Student: Let's begin with the surface the binder has to cover. The target is a DUF7660 family protein from Tautonia, and the binder is a minibinder of 72 residues.
Target sequence: MNLPESAQSRADLVEHIRSLLDDLDANEAEWENSALGDFLEALAAWLTDCGKASPRNDEGVIDPDRPSWQLFASALSAARVYE
Starting binder sequence: VSAAARFLPRGMSREEIHALFREKAARQRRVEEARIEAALRSGEGSREAIREIRARYRRVVARLVEWRLEAL

Co-folded model of the target and the binder:
Amino acid sequence: MNLPESAQSRADLVEHIRSLLDDLDANEAEWENSALGDFLEALAAWLTDCGKASPRNDEGVIDPDRPSWQLFASALSAARVYE
Amino acid sequence: VSAAARFLPRGMSREEIHALFREKAARQRRVEEARIEAALRSGEGSREAIREIRARYRRVVARLVEWRLEAL
């Protein structure tokens, strides 16, 4: 599975999503949030929390207020397990 | 699965960690309540279904406590 921070294009994001589908099919028990409702709740929670502790000097931290393919891919990956 | 993937924020002060823990725990309580309510509304609120909803909540809270201890 590609790291979400490597997503730099729409095509990279589509590939990332397809890899998440493969992971769900193969490893569903490892997903905390495998039901659609659970996944969407986790996605919203991650995006909400993502901005709470983003200090300026924390390199590699994705800015939740600047849309990017990396942000989208990271949020989707996190939603599998985010609590 | 790493702590960052489950709980995200880095570089937080001790006070920010406590505040986030409280918000996370409150969020999970609301999720549990909503799921129980939805199960009862749909007529699918068997004792086993409700027991599983409550068991999930307990597992999540246990992981949140562990995260807080590691983060402090």
């Amino acid at each position: 599975m590609n790291l979400p921070e490597s997503a730099q294009s729409r095509a990279d994001l589509v590939e990332h999503i397809r890899s998440l589908l493969d992971d769900l099919d193969a490893n569903e028990a490892e997903w905390e949030n495998s039901a659609l409702g659970d996944f969407l709740e986790a996605l919203a929670a991650w995006l909400t929390d993502c901005g709470k502790a983003s200090p300026r000097n924390d390199e590699g931290v994705i800015d939740p207020d600047r849309p990017s393919w990396q942000l989208f891919a990271s949020a989707l990956s996190a939603a599998r397990v985010y609590e | 699965v790493s702590a960052a993937a489950r709980f995200l924020p880095r570089g937080m002060s001790r006070e920010e960690i406590h505040a986030l823990f409280r918000e996370k725990a409150a969020r999970q309580r609301r999720v549990e309540e909503a799921r129980i309510e939805a199960a009862l509304r749909s007529g699918e609120g068997s004792r086993e279904a409700i027991r599983e909803i409550r068991a999930r909540y307990r597992r999540v809270v246990a992981r949140l406590v562990e995260w807080r201890l590691e983060a402090l």
What does that surface look like?

Tutor: It is mostly helical. Target residues Gly37, Asp38, Glu41, Ala45, Trp46, Thr48, Asp49, Lys52, Ser77, Ala78, Arg80 and Val81 lie in helices, while Glu32, Asn33, Ala53, Ser54, Tyr82 and Glu83 lie in loops. Acidic side chains are plentiful, Lys52 and Arg80 add positive charge, and Trp46, Val81 and Tyr82 offer greasy or aromatic patches. All structures and outcomes here are computed; none is a measured affinity. The starting binder is the first reference, and the model cannot place it reliably on the target, so its contacts are unknown.

Student: Take P9D and R10Q in a loop, with R35D in helix 2 and R56K in helix 3. Is this variant going to bind the target worse?

Tutor: Yes, worse, according to the prediction, so the starting binder stays the reference. Neither design has a dependable placement, so there are no contacts to compare. Charge may matter: the set removes positive charge and adds negative charge opposite a largely acidic surface. The four mutations cannot be separated.

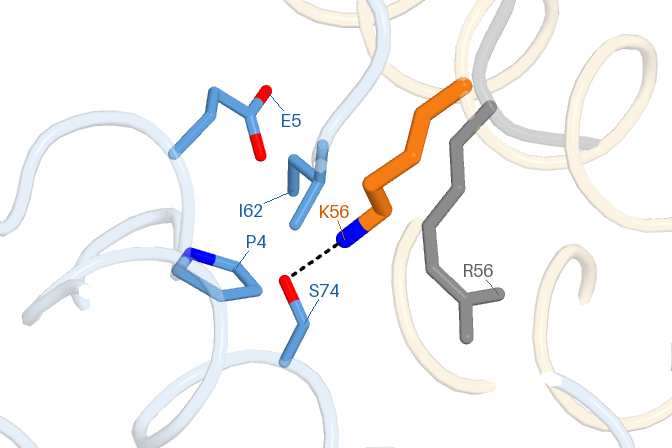
Close-up of R56K, with the old side chain gray, the new one orange, and the target's Pro4, Glu5, Ile62 and Ser74 blue. Dashes in these pictures mark polar contacts in a single prediction; only those that persist from model to model count as bonds in the text.

Student: What verdict would you give L20E in helix 2 together with R63W in helix 3?

Tutor: Unfavourable; predicted binding goes down, and the reference is unchanged. Again no trustworthy contacts exist on either side. The pair swaps a greasy leucine for an acid and a positive arginine for a neutral aromatic, so charge is again a possible reason, but the blame cannot be divided.

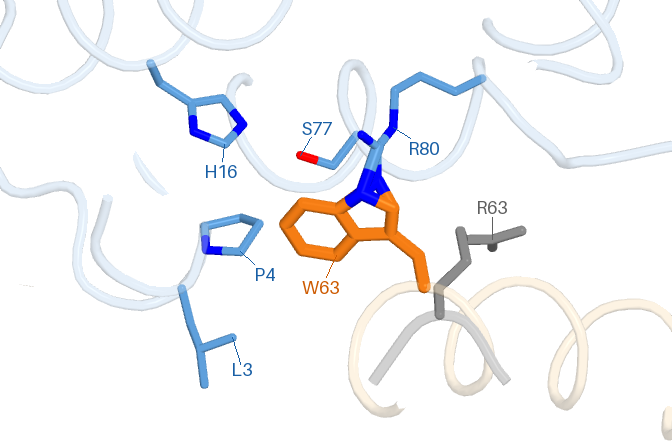
Close-up of R63W, with the target's Leu3, Pro4, His16, Ser77 and Arg80 drawn.

Student: Is predicted binding lower or higher after R6K in helix 1, with G11M and M12I in the loop that follows?

Tutor: Lower, so the reference holds. R6K keeps its positive charge, whereas G11M replaces the most flexible residue with a bulky one, which may constrain the loop. That is only an inference, because the interface is still unresolved.

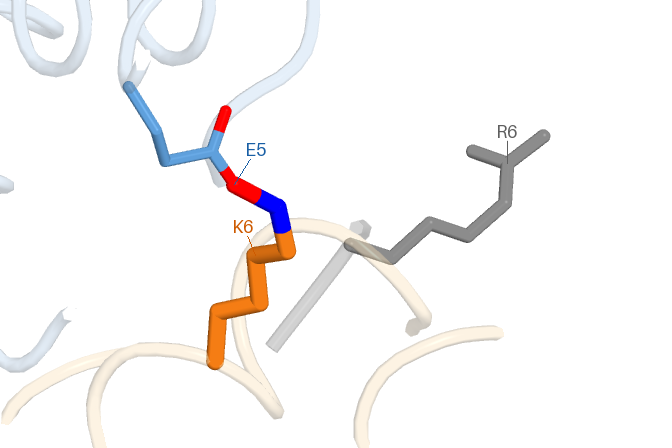
Close-up of R6K, with the target's Glu5 drawn.

Student: Now a single mutation, E23V in helix 2. Is this variant going to bind the target worse?

Tutor: No, about equally, by prediction. The acid gives way to a greasy side chain with no clear effect, and without a reliable placement the contacts cannot say why. Glu23 stays in the reference.

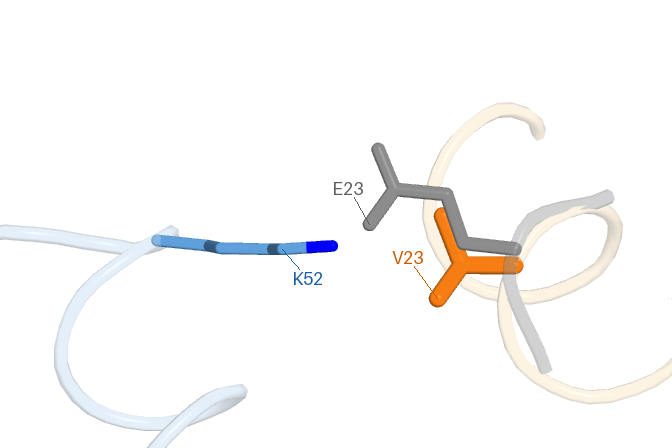
Close-up of E23V, with the target's Lys52 drawn.

Student: What verdict would you give K24A, next door in helix 2?

Tutor: Unfavourable; binding is predicted to go down. Lys24 therefore stays. This mutation stands alone, so the loss belongs to it. Alanine is shorter and uncharged, and losing a positive charge could hurt against so acidic a surface, though no contact is resolved to confirm that.

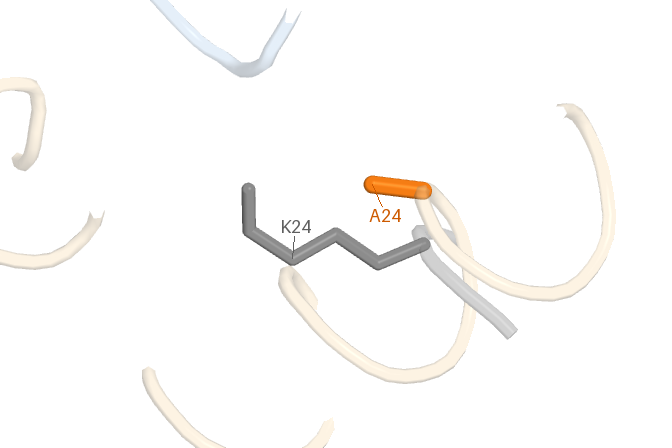
Close-up of K24A, where no target residue is near enough to be drawn.

Student: Is the binding lower or higher after E23D in helix 2 and R63F in helix 3?

Tutor: Lower, in the model's estimate, and the reference remains as it was. E23D preserves charge but shortens the side chain; R63F trades a positive charge for an aromatic ring. The second change is chemically larger, yet the pair was judged together and no dependable contacts show which matters.

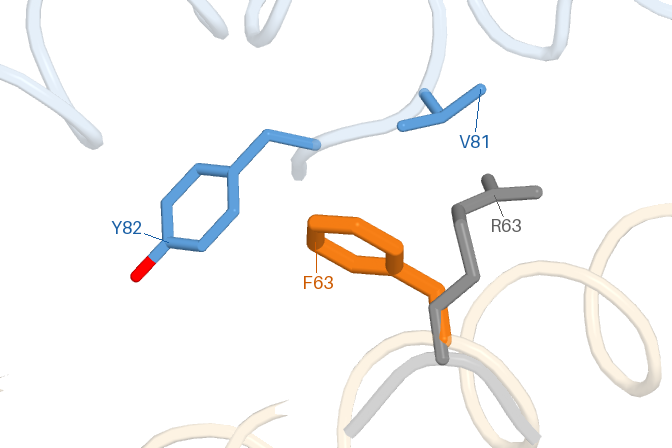
Close-up of R63F, with the target's Val81 and Tyr82 drawn.

Student: Is the R6M variant, changed only in helix 1, going to bind the target worse?

Tutor: No, about equally, as predicted. Position 6 appears to tolerate losing its positive charge in this background. The interface is still unresolved, so the reason is open, and Arg6 is kept.

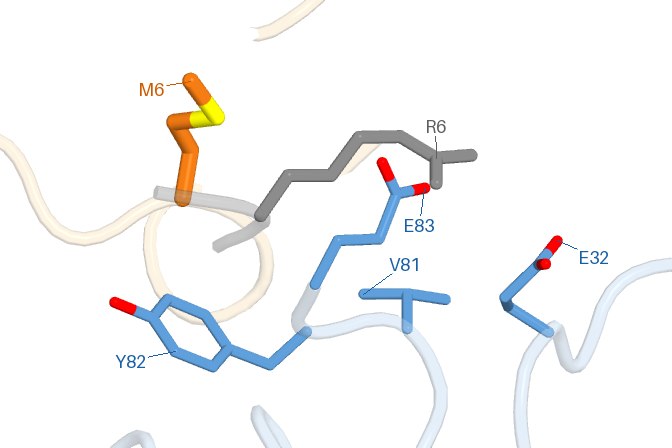
Close-up of R6M, with the target's Glu32, Val81, Tyr82 and Glu83 drawn.

Student: What verdict would you give F7Y in helix 1 combined with R27V in helix 2?

Tutor: Favourable; predicted binding goes up by a large margin, and both mutations enter the reference. The complex can now be placed with confidence. Tyr7 lies against the target's Ser77, Ala78, Val81 and Tyr82 and hydrogen-bonds to Arg80, while its backbone hydrogen-bonds to Trp46. Tyrosine probably suits this spot because it is both aromatic and polar. Val27 makes no lasting contact, but the two were not tested apart, so the gain belongs to the pair.

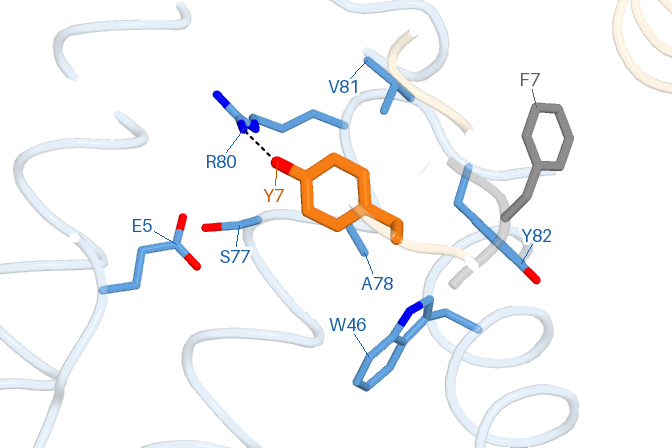
Close-up of F7Y, with the target's Glu5, Trp46, Ser77, Ala78, Arg80, Val81 and Tyr82 drawn.

Student: Is the binding lower or higher after A3G, near the start of helix 1?

Tutor: Lower, and by a wide margin in the prediction, so Ala3 stays. In the reference it only grazes the target's Val81; in the variant the whole placement becomes unreliable. So small a contact does not explain so large a loss. Glycine's flexibility may loosen the helix.

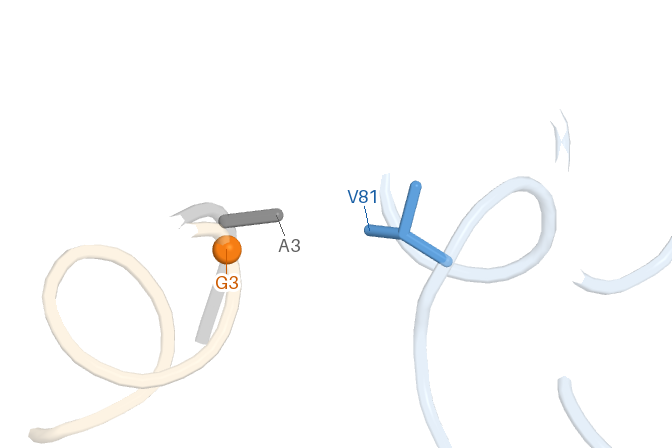
Close-up of A3G, with the target's Val81 drawn.

Student: Consider R10P in the loop, with R56Y, Y57F and W67H in helix 3. Is this variant going to bind the target worse?

Tutor: Yes, worse, by prediction; none of the four is adopted. Arg56 had paired its charge with the target's Asp38 and hydrogen-bonded to Asn33, and Tyr56 keeps neither. Trp67 had rested on Tyr82 and Glu83, but His67 has only a slight touch on Glu83. Pro10 gains contact with Trp46, and position 57 touches nothing lastingly before or after. The binder also shifts: Lys24 leaves Tyr82, Gln28 loses its hydrogen bond to the backbone of Glu83, and Val31 leaves Glu41. New contacts from Pro9, Met12 and Glu16 do not make up for this. Losing the charge pairing at Asp38 is a likely factor, but not an isolated one.

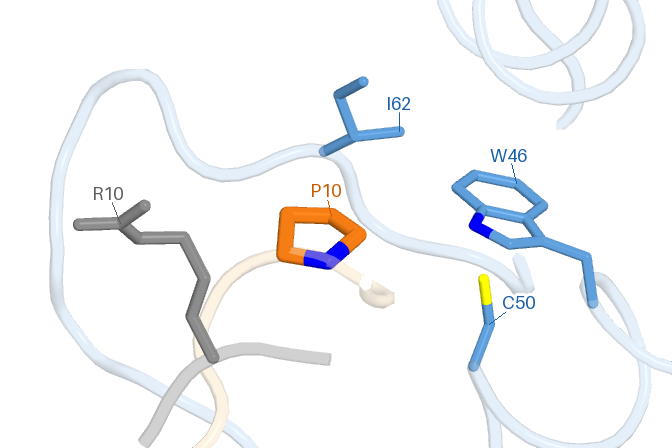
Close-up of R10P, with the target's Trp46, Cys50 and Ile62 drawn.

Student: What verdict would you give A3E in helix 1, M12L in the loop, and Q28H and A34S in helix 2?

Tutor: Favourable; predicted binding goes up, and all four join the reference. Glu3 forms a salt bridge with the target's Arg80, where Ala3 had merely brushed Val81. His28 keeps the hydrogen bond to the backbone of Glu83 that Gln28 had, adds one to Glu41, and lies against Glu83. Leu12 makes only a slight contact with Lys52, and Ser34 makes none. Elsewhere, Arg56 gains a salt bridge with Glu41, Tyr57 settles against Glu41, and Arg63 hydrogen-bonds to the backbone of Val81. Opposite charges at Glu3 and Arg80 plausibly help, but the credit is shared.

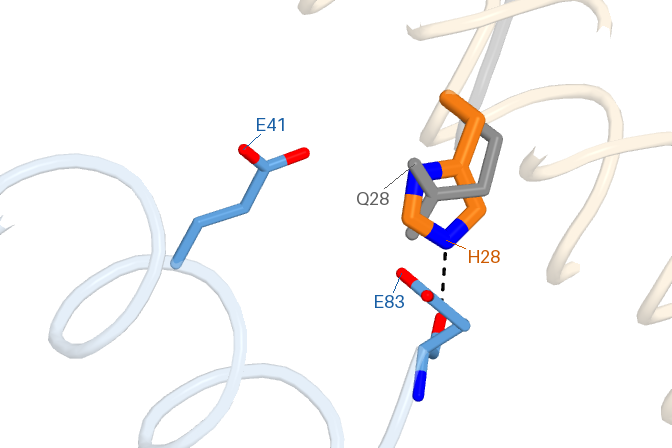
Close-up of Q28H, with the target's Glu41 and Glu83 drawn.

Student: Is the binding lower or higher after R6Q in helix 1, R10Y in the loop and L20F in helix 2?

Tutor: Lower, again by a large predicted margin, so the reference is kept. Arg6 had no lasting contact. The backbone of Arg10 was hydrogen-bonded to the target's Ser54, and Leu20 rested on Asp49 and Lys52. The variant has no reliable placement, so those contacts cannot be counted on. The added bulk of Tyr10 and Phe20 may be hard to fit, but the set does not show which mutation does the harm.

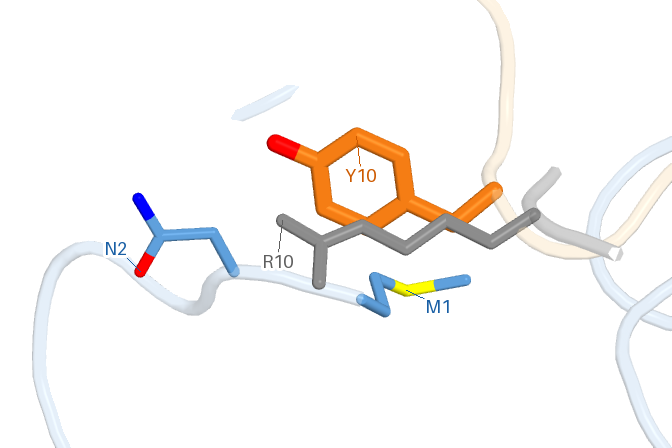
Close-up of R10Y, with the target's Met1 and Asn2 drawn.

Student: Next come Y7F in helix 1, and L8F and G11F in the loop. Is this variant going to bind the target worse?

Tutor: Yes, far worse, the model predicts; Tyr7, Leu8 and Gly11 all stay. Tyr7 had its hydrogen bond to the target's Arg80 and its broad contact with Ser77, Ala78, Val81 and Tyr82. Leu8 lay on Tyr82, and Gly11 just met Ser54. With three phenylalanines the placement is no longer dependable. Phe7 lacks the polar group of tyrosine, a plausible part of the loss, though the other two mutations may contribute.

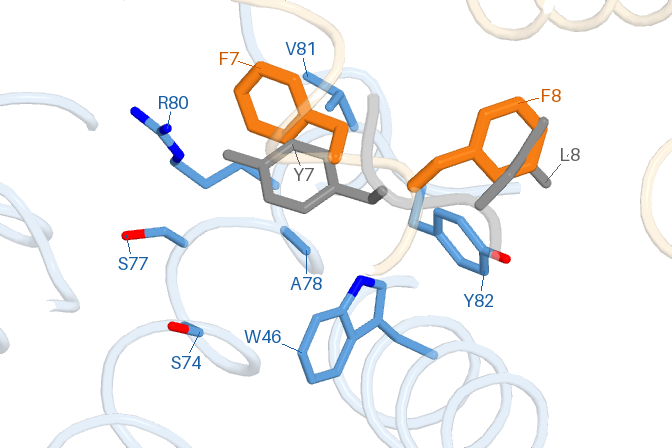
Close-up of Y7F and L8F, with the target's Trp46, Ser74, Ser77, Ala78, Arg80, Val81 and Tyr82 drawn.

Student: What verdict would you give W67Q, alone in helix 3?

Tutor: Favourable; binding is predicted to go up, and Gln67 enters the reference. Trp67 had covered the target's Tyr82 and Glu83; Gln67 instead hydrogen-bonds to Glu83. Glu3 now also touches Val81, and Leu64 reaches Glu83, while Val60 leaves Glu83 and Arg63 loses its hydrogen bond to the backbone of Val81. A polar side chain able to bond with Glu83 probably suits this edge better than a large greasy ring.

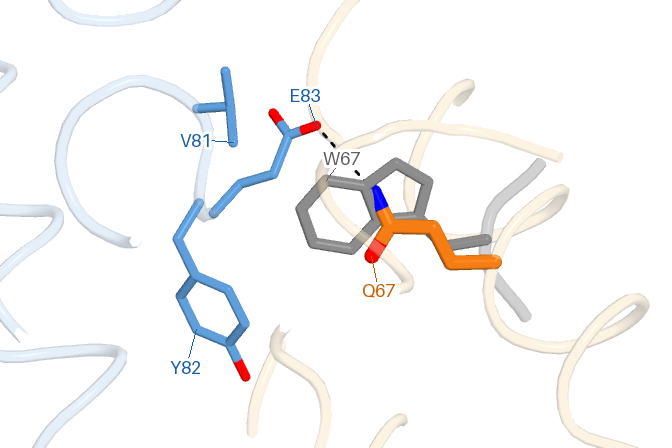
Close-up of W67Q, with the target's Val81, Tyr82 and Glu83 drawn.

Student: Is the binding lower or higher after R47P in helix 3?

Tutor: Neither; it is predicted to be essentially the same, and Arg47 stays. Neither side chain has a lasting contact with the target, which fits the flat result.

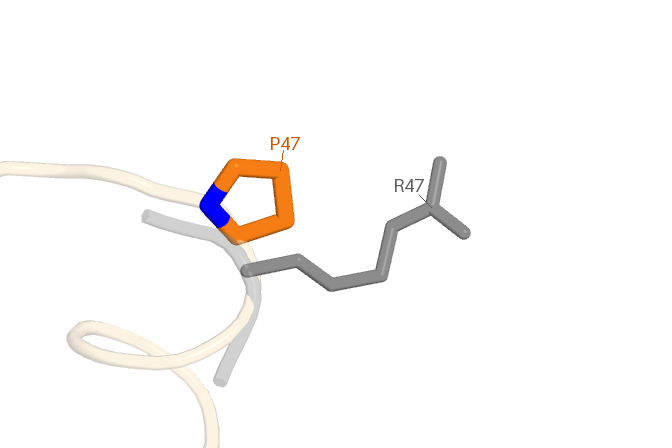
Close-up of R47P, where no target residue is near enough to be drawn.

Student: Is the variant with P9L in the loop, and H28R and R35L in helix 2, going to bind the target worse?

Tutor: Yes, far worse, by prediction, so all three are left out. Pro9 had rested on the target's Asp49 and Ala53. His28 had hydrogen-bonded to Glu41 and to the backbone of Glu83. Arg35 had formed salt bridges with Asp38 and Glu41 and a hydrogen bond to the backbone of Gly37. The variant cannot be placed reliably. Leucine at 35 cannot pair with those acids, a likely contributor, but the mutations were not separated.

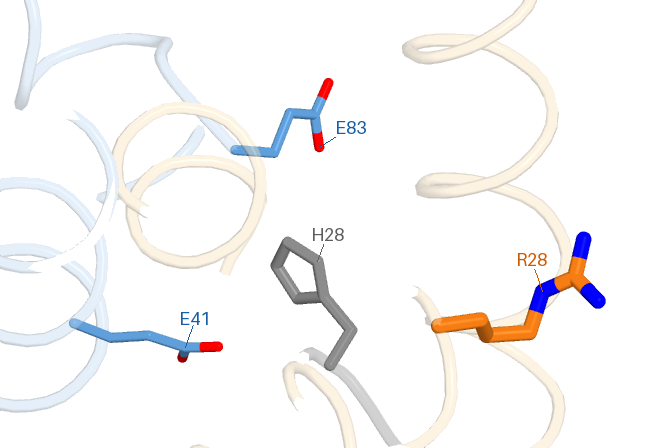
Close-up of H28R, with the target's Glu41 and Glu83 drawn.

Student: What verdict would you give Y57I in helix 3?

Tutor: Neutral; predicted binding is flat, and Tyr57 is retained. Tyr57 hydrogen-bonds to the target's Glu41 and lies against it, whereas Ile57 has no lasting contact. Lys24 also loses its hydrogen bond to the backbone of Glu83, and His28 loses the one to Glu41, while Val60 gains contact with Glu83. On contacts alone a loss would seem likely, so they do not explain this result.

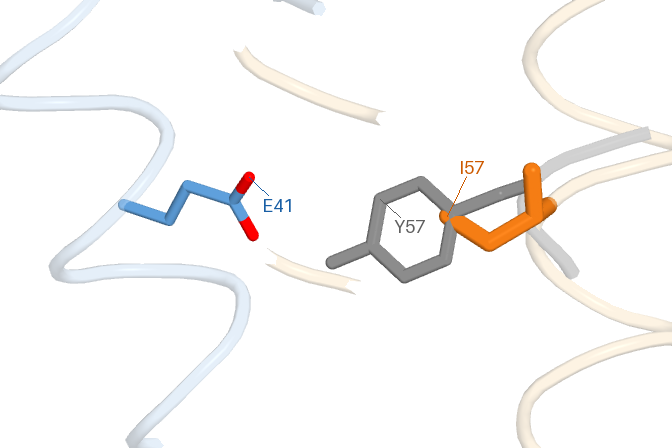
Close-up of Y57I, with the target's Glu41 drawn.

Student: Is the binding lower or higher after A25R and V27R in helix 2, plus V61M in helix 3?

Tutor: Higher, in the prediction, and all three are carried forward. Val27 had no lasting contact; Arg27 forms a salt bridge with the target's Asp49 and lies against Ala45, despite sitting near the like-charged Lys52. Arg25 and Met61 touch nothing lastingly. Val60 gains contact with Glu83, and Leu20 gives up Lys52. The attraction between Arg27 and Asp49 is a reasonable explanation, though the three came together. Position 27 is now back to the starting binder's arginine.

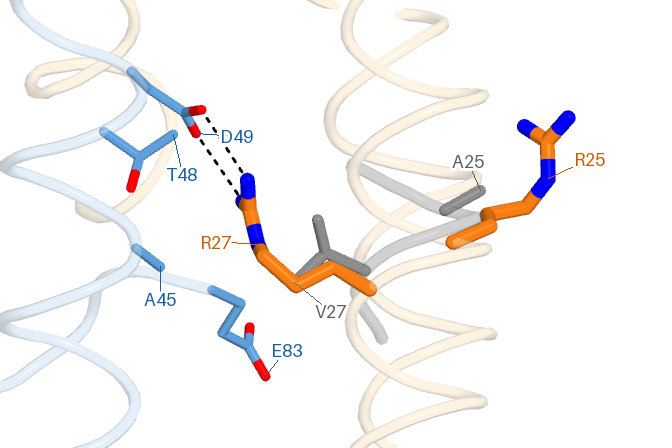
Close-up of V27R and A25R, with the target's Ala45, Thr48, Asp49 and Glu83 drawn.

Student: Is the variant with R63N and L64Y, neighbours in helix 3, going to bind the target worse?

Tutor: Yes, far worse, by prediction, and the reference is unchanged. Arg63 had salt bridges with the target's Glu32 and Glu83; Asn63 keeps only a hydrogen bond to Glu83. Leu64 had rested on Glu83, and Tyr64 has no lasting contact. Glu3 also leaves Val81, Pro9 leaves Lys52, and Arg10 loses its backbone hydrogen bond with Ser54. Losing a positive charge between two acids probably matters, but L64Y may share the blame.

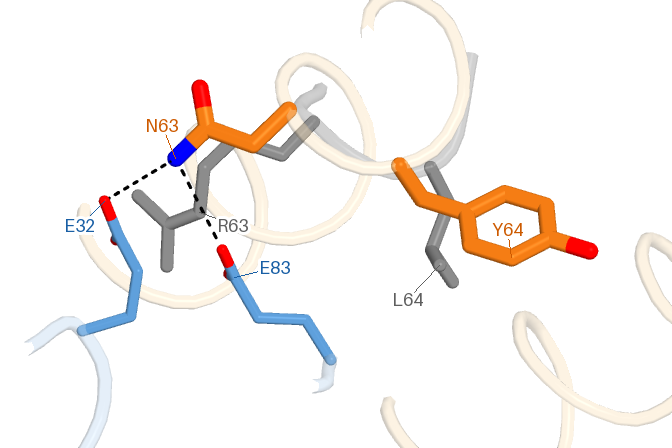
Close-up of R63N and L64Y, with the target's Glu32 and Glu83 drawn.

Student: Which design is the overall best, then?

Tutor: The reference that gained A25R, V27R and V61M. It is predicted to bind far better than the starting binder, and its modelled placement is confident. Whether it really binds is unknown.
Final binder sequence: VSEAARYLPRGLSREEIHALFREKRARHRRVEESRIEAALRSGEGSREAIREIRARYRRVMARLVEQRLEAL

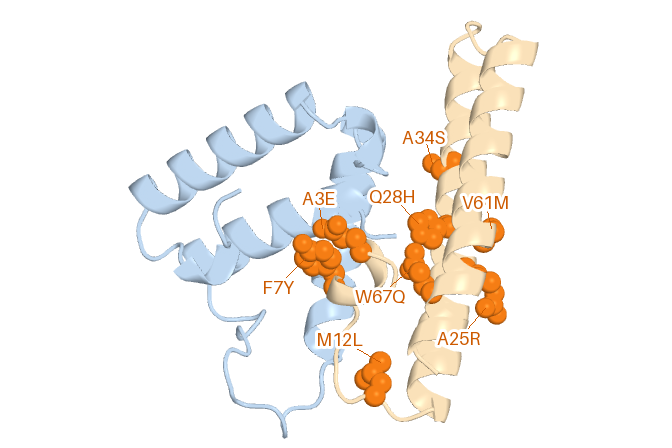
The whole final complex, with the target pale blue, the binder pale orange, and the side chains that differ from the start shown as orange spheres.

Student: What does this target want from a binder, and at which positions?

Tutor: The predictions favor positive side chains facing the target's acids. In the final model, Arg35 and Arg56 meet Asp38, Arg35 also meets Glu41, Lys24 and Arg27 meet Asp49, and Arg63 meets Glu32 and Glu83. K24A did worse by itself. Changes at 35, 56 and 63 always came in losing sets, so their individual weight is uncertain. Position 27 is less strict, since valine was there during a large gain. Near the target's positive residues, acids fit: Glu3 pairs with Arg80, and Glu23 with Lys52, though E23V alone was neutral before the complex could be placed.

Student: And where is charge not the answer?

Tutor: At position 7 the predictions favor tyrosine, which is aromatic against Val81 and Tyr82 and polar towards Arg80; phenylalanine was there in the poorly placed start and in a much weaker set. Leu8 and Pro9 provide compact greasy contact, His28 and Gln67 polar contact around Glu83. Of these, only W67Q was tested alone.

Student: What should be avoided?

Tutor: Glycine at position 3, which did far worse alone. Be wary, too, of acids or greasy residues replacing the arginines at 35 and 63, and of bulk at Gly11, though those warnings rest on combined mutations. Positions 6, 47 and 57 look more forgiving: R6M, R47P and Y57I were each predicted neutral.